The starting design is a nanobody that rests its CDR2 and CDR3 loops against helices and neighboring loops of a zinc ribbon domain-containing protein from Aminobacterium.

Target: MKKVCQNCGMPLEDPSLLGSERNGSLSHDYCIYCYRNGAFEQPRITIDEMIEKCIPFMVAEGFDKEKARQMLSEFLPRLHRWRSH

Starting nanobody: EVQLLESGGGLVQAGDSLRLSCAASGRTFSILAMGWFRQAPGKEREFVAAIFTIVGDTYYADSVKGRFTISRDNAKNTVYLQMNSLKPEDTAIYYCAAAGNFGLKQIRKLTYWDYWGQGTQVTVSS

Numbering runs sequentially along each chain, without an antibody scheme. Binder Phe52 and Phe102 meet a hydrophobic patch formed by target Met58, Phe63, Met71 and Phe75. The CDR3 backbone hydrogen-bonds to target Glu61 and Lys2, and binder Asp57 pairs with target Lys67. All structures and outcomes here are computed predictions, not laboratory measurements.

## Step 1: p.Phe102Leu

Binder Phe102, in CDR3, lies against target Met58, Phe63, Met71 and Phe75. What happens with leucine there?

The modelled interface deteriorates, and the starting design remains the baseline. The variant cannot be placed reliably. In this version of the loop, the smaller side chain may leave the patch underfilled.

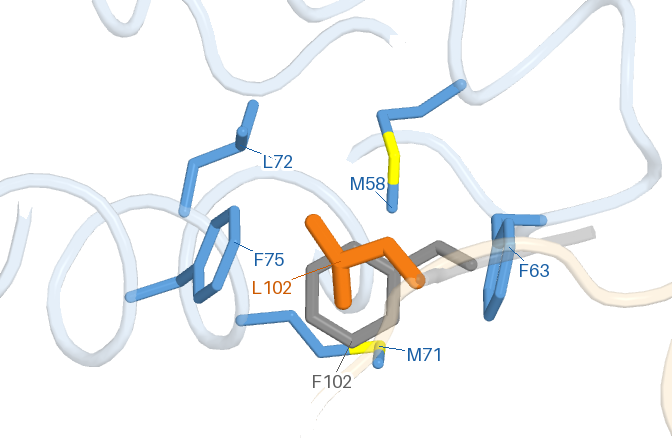
Change p.Phe102Leu near target Met58, Phe63, Met71 and Phe75, with the old side chain gray, the new one orange and target residues blue. The close-ups each come from a single predicted structure, whose polar contacts are dashed; the description keeps to bonds found in a majority of the models.

## Step 2: p.Leu104Asn

Binder Leu104, in CDR3, touches target Gly62 and Phe63, and its backbone hydrogen-bonds to Glu61. How does asparagine fare?

Predicted binding is weaker, so leucine stays. No dependable pose emerges, but a polar amide is probably a poor partner for the target's phenyl ring.

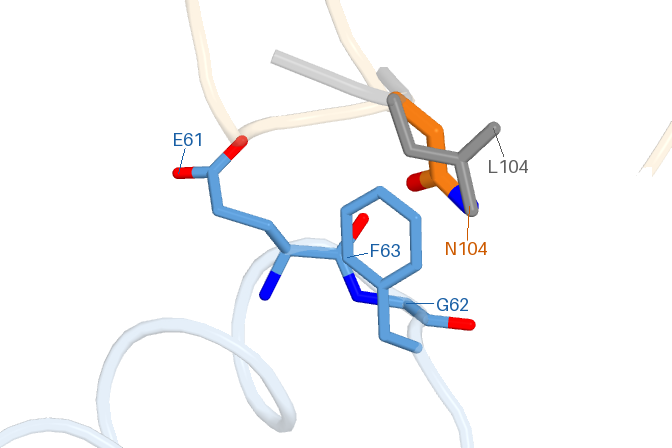
Change p.Leu104Asn beside target Glu61, Gly62 and Phe63.

## Step 3: p.Gly103Ser and p.Gln106Lys

In the binder's CDR3, Gly103 grazes target Glu61, and Gln106 has no consistent partner. What do serine and lysine bring?

Predicted affinity is essentially unchanged, and the baseline stands. Ser103 hydrogen-bonds to Glu61, while Lys106 only brushes it. Binder residues 104 and 105 now bond backbone to backbone with Glu61, but binder Thr111 loses its bond to target Lys2, so gains and losses may cancel.

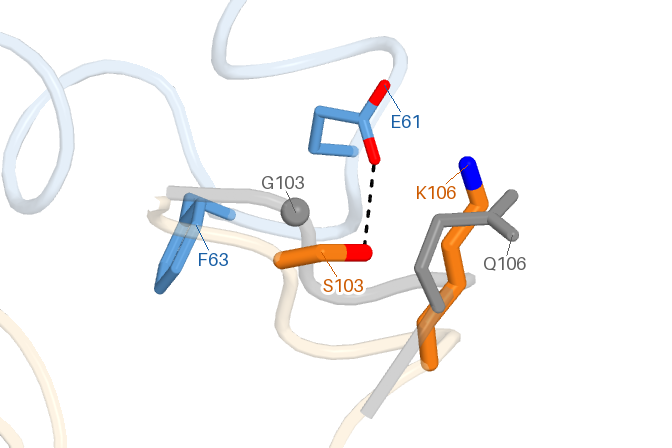
Changes p.Gly103Ser and p.Gln106Lys near target Glu61 and Phe63.

## Step 4: p.Lys105Asn

Binder Lys105, in CDR3, hydrogen-bonds to the backbone of target Ala60 and lies along Glu61, bonding to it through its own backbone. What follows from asparagine?

The change is disfavored by the calculation and dropped. No trustworthy pose results; plausibly, the short, neutral side chain lacks the reach and charge that suit this acidic spot.

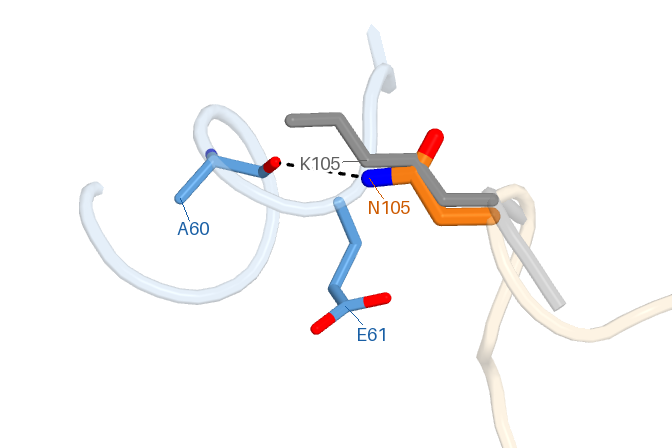
Change p.Lys105Asn beside target Ala60 and Glu61.

## Step 5: p.Phe52Leu

Binder Phe52, in CDR2, presses against target Phe63 and Met71. How does leucine compare?

Predicted affinity decreases, and the baseline is kept. The variant's placement is uncertain. Leucine is still hydrophobic, but may miss the broad contact that a flat ring offers.

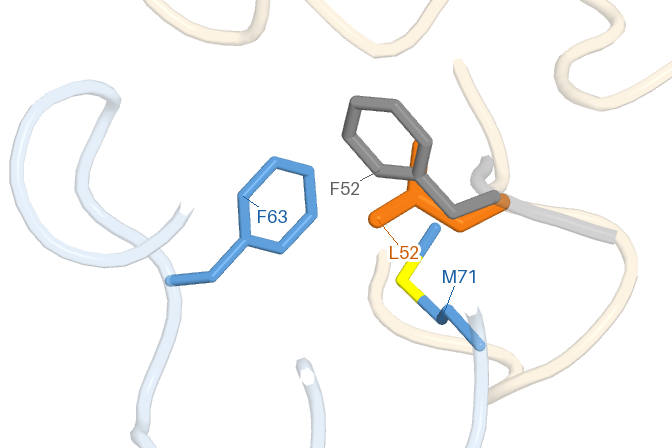
Change p.Phe52Leu with target Phe63 and Met71.

## Step 6: p.Phe52Tyr

What if the same binder ring, against target Phe63 and Met71, gains a hydroxyl?

This is computed to be unfavorable, so Phe52 stays. Again no pose is reliable. The hydroxyl may crowd the site or be buried without a partner; together with the leucine result, this suggests a close fit around phenylalanine.

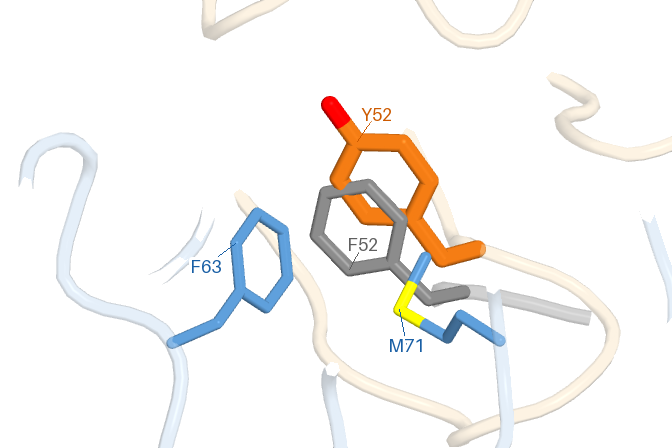
Change p.Phe52Tyr with target Phe63 and Met71.

## Step 7: p.Asn101Phe and p.Gln106Lys

In CDR3, binder Asn101 touches target Pro11, while Gln106 makes no lasting contact. What do phenylalanine and lysine do together?

The modelled interface improves, and both changes enter the baseline. Phe101 keeps the Pro11 contact, and Lys106 forms a salt bridge with target Glu61. Aromatic rings often sit well on proline, and opposite charges attract, but neither change is tested alone.

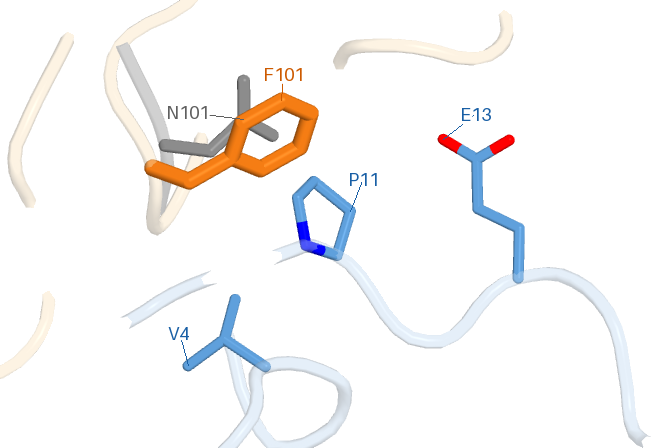
Change p.Asn101Phe near target Val4, Pro11 and Glu13.

## Step 8: p.Ala98Ser

Binder Ala98, at the base of CDR3, has no regular contact with the target. Does serine make a difference?

Predicted binding is about the same, and alanine is retained. Serine also stays off the target, which probably explains the result, although binder Ser30 loses a contact with target Met1.

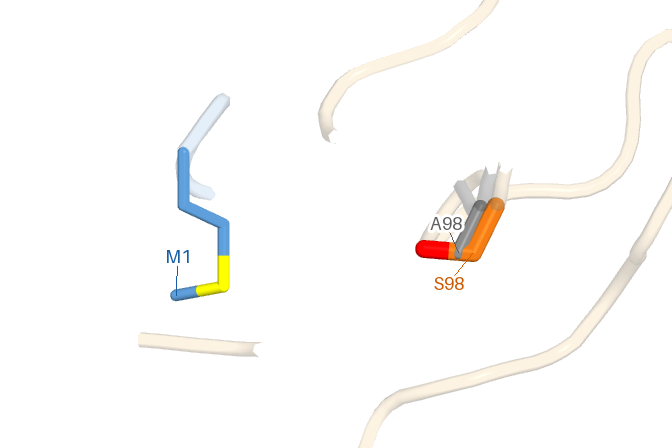
Change p.Ala98Ser, shown with target Met1.

## Step 9: p.Gly100Gln

Binder Gly100, in CDR3, skims target Met1, Val4 and Phe75. What comes of giving it a glutamine side chain?

The calculation shows no clear preference, so glycine stays. Gln100 reaches target Lys3, but binder Ser30 and Tyr115 let go of Met1, apparently an even trade.

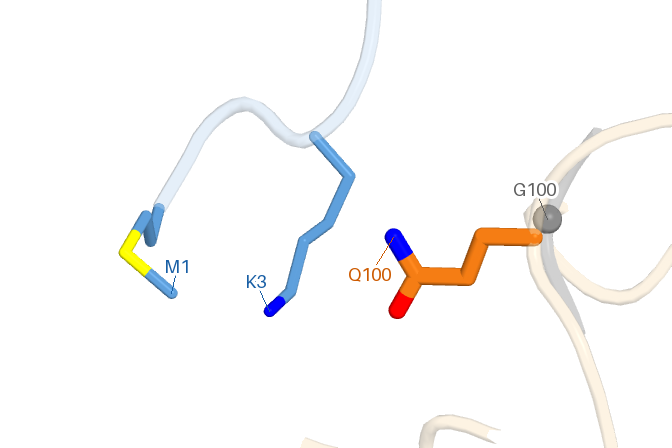
Change p.Gly100Gln near target Met1 and Lys3.

## Step 10: p.Phe29Asp, p.Val55Gln and p.Gly103Ser

Binder Phe29, in CDR1, meets target Arg78 through packing and a backbone hydrogen bond. Val55, in CDR2, touches target Gln70 and Met71, and Gly103, in CDR3, grazes target Glu61 and Phe63. How does replacing all three turn out?

Predicted affinity increases, and all three are carried forward. Asp29 loses hold of Arg78, which binder Ile54 now touches. Gln55 keeps valine's contacts, reaches target Lys67 and hydrogen-bonds to Glu74, while Ser103 hydrogen-bonds to Glu61. These polar contacts at the patch's rim may outweigh the losses, though the credit cannot be divided.

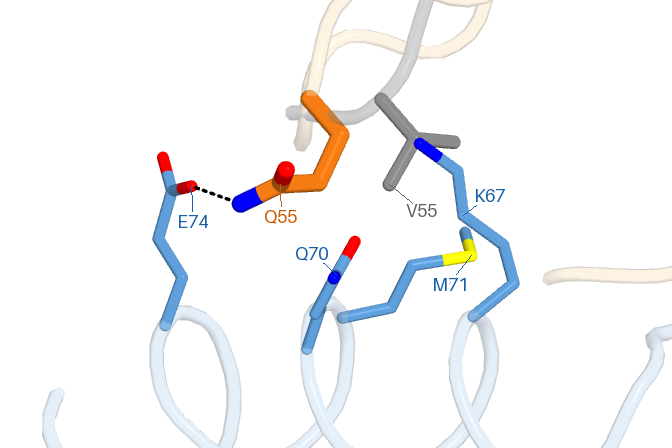
Change p.Val55Gln beside target Lys67, Gln70, Met71 and Glu74.

## Step 11: p.Ile54Pro

Binder Ile54, in CDR2, spans target Met71, Glu74 and Arg78 along a helix. What is the effect of proline?

Predicted binding is weaker, and isoleucine remains. Pro54 keeps only the Glu74 contact. Its compact ring probably covers too little of the helix, and contacts gained by binder Ser30, Gln55 and Asp57 do not compensate.

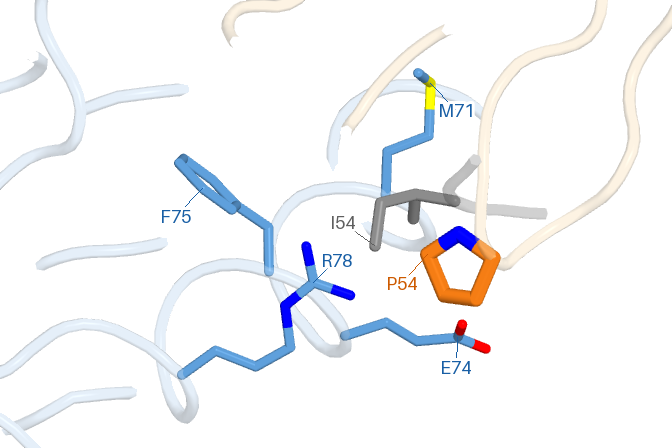
Change p.Ile54Pro near target Met71, Glu74, Phe75 and Arg78.

## Step 12: p.Phe102Leu

Binder Phe102 still sits against target Met58, Phe63, Met71 and Phe75. How does leucine fare on the present baseline?

It is favored by the calculation and adopted, reversing step 1. Leu102 touches the same residues. Elsewhere, binder Gln55 gains a backbone bond to target Glu74 and binder Lys106 renews its salt bridge, but packing at the target's N-terminus is lost and binder Arg27 nears the like-charged target Lys2. These contacts do not clearly explain the reversal; perhaps the intervening changes seat CDR3 differently.

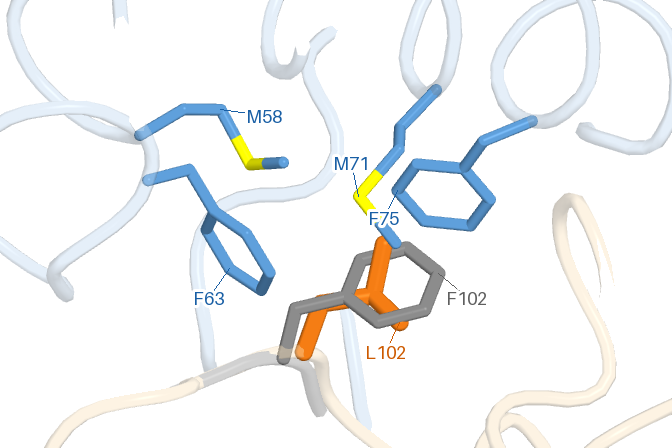
Change p.Phe102Leu among target Met58, Phe63, Met71 and Phe75.

## Step 13: p.Asp114Trp

Binder Asp114, late in CDR3, makes only glancing contact with target Lys3. What happens when tryptophan replaces the acid?

Predicted binding is stronger, and the change joins the baseline. Trp114 lies against target Lys2 and Lys3, with a backbone hydrogen bond to Lys2. Binder Tyr115 also meets Lys2 and Arg27 moves away from it, though Gln55 loses some contacts. The broad indole likely suits the lysines' long hydrocarbon stems.

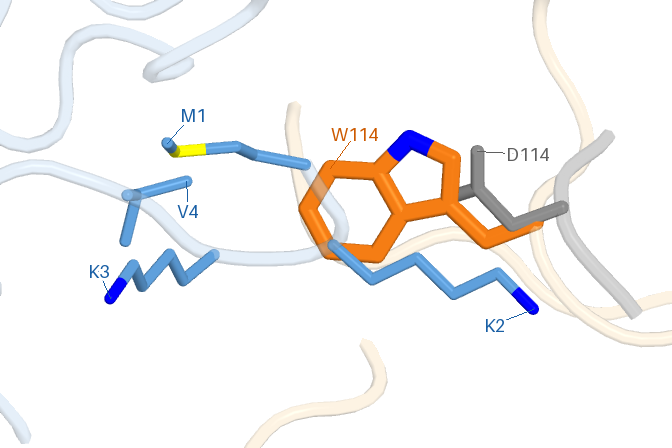
Change p.Asp114Trp beside target Met1, Lys2, Lys3 and Val4.

## Step 14: p.Leu32Arg, p.Thr53Ser and p.Leu102His

Binder Leu32, in CDR1, rests on target Phe75, and Thr53, in CDR2, brushes target Glu74 and Arg78. Binder Leu102 covers target Met58, Phe63 and Met71. What do arginine, serine and histidine do in their places?

The modelled interface deteriorates sharply, and the baseline holds. No credible pose is found. Putting charged arginine and polar histidine against the hydrophobic patch is a likely cause, but no single change is isolated.

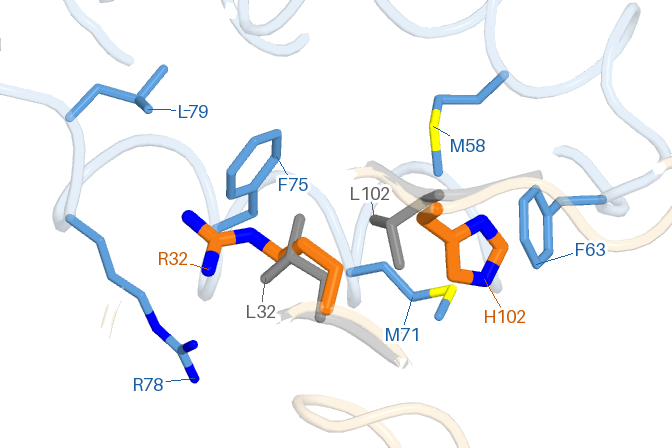
Changes p.Leu102His and p.Leu32Arg, overlaid on the earlier design's pose, near target Met58, Phe63, Met71, Phe75 and Arg78.

## Step 15: p.Ser103Val and p.Lys105Thr

Binder Ser103 and Lys105 both touch and hydrogen-bond to target Glu61, and Lys105 also bonds to target Ala60. How do two beta-branched residues compare?

Predicted affinity decreases greatly, and neither is kept. The complex cannot be modelled with confidence. Valine lacks serine's hydroxyl and threonine lacks lysine's length and charge, so together they may undo the network around Glu61.

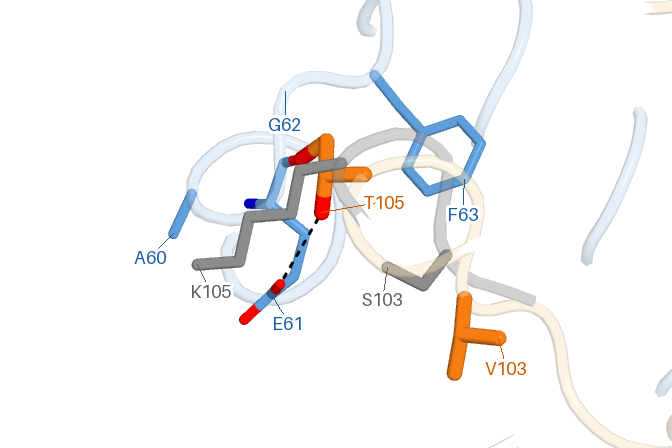
Changes p.Lys105Thr and p.Ser103Val beside target Ala60, Glu61, Gly62 and Phe63.

## Step 16: p.Ile31Leu, p.Leu32Tyr and p.Phe101Pro

In the binder's CDR1, Ile31 grazes target Arg78 and Leu32 meets target Phe75; in CDR3, Phe101 lies on target Pro11. What results from leucine, tyrosine and proline?

The combination is strongly disfavored by the calculation and discarded. With no reliable pose, the cause is uncertain: tyrosine may crowd Phe75, and proline may bend CDR3 while removing its ring contact with Pro11.

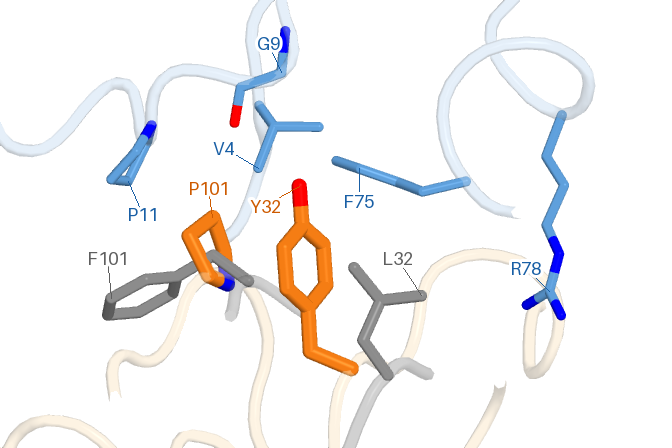
Changes p.Leu32Tyr and p.Phe101Pro near target Val4, Pro11, Phe75 and Arg78.

## What the predictions favor

The best design is the baseline from step 13, carrying p.Phe29Asp, p.Val55Gln, p.Asn101Phe, p.Phe102Leu, p.Gly103Ser, p.Gln106Lys and p.Asp114Trp. Its modelled interface is greatly improved over the start, though predicted with only moderate confidence.

Final nanobody: EVQLLESGGGLVQAGDSLRLSCAASGRTDSILAMGWFRQAPGKEREFVAAIFTIQGDTYYADSVKGRFTISRDNAKNTVYLQMNSLKPEDTAIYYCAAAGFLSLKKIRKLTYWWYWGQGTQVTVSS

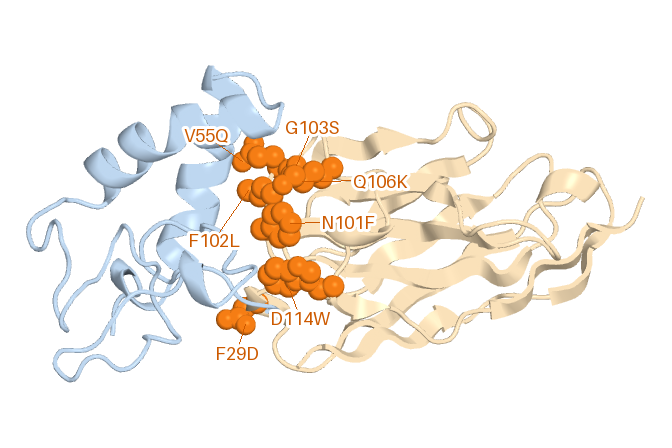
The whole final complex, with the target pale blue, the binder pale orange and side chains that differ from the start as orange spheres.

The predictions favor nonpolar cover for the target's hydrophobic patch, supplied by binder Leu32, Phe52, Ile54, Leu102 and Leu104. Whether position 102 prefers leucine or phenylalanine depends on the rest of the binder.

Around that core, the favored design offers target Glu61 hydrogen bonds and positive charge through Ser103, Lys105 and Lys106. Binder Gln55 bonds to target Glu74, and binder Asp57 pairs with target Lys67. Aromatic residues extend the interface, with Trp114 on the target's N-terminal lysines and Phe101 on its Pro11. Support for Gln55, Phe101, Ser103 and Lys106 comes only from combined changes.

The calculations argue against leucine or tyrosine at binder position 52, proline at 54, shorter neutral residues at 105, and polar or charged groups facing the center of the hydrophobic patch.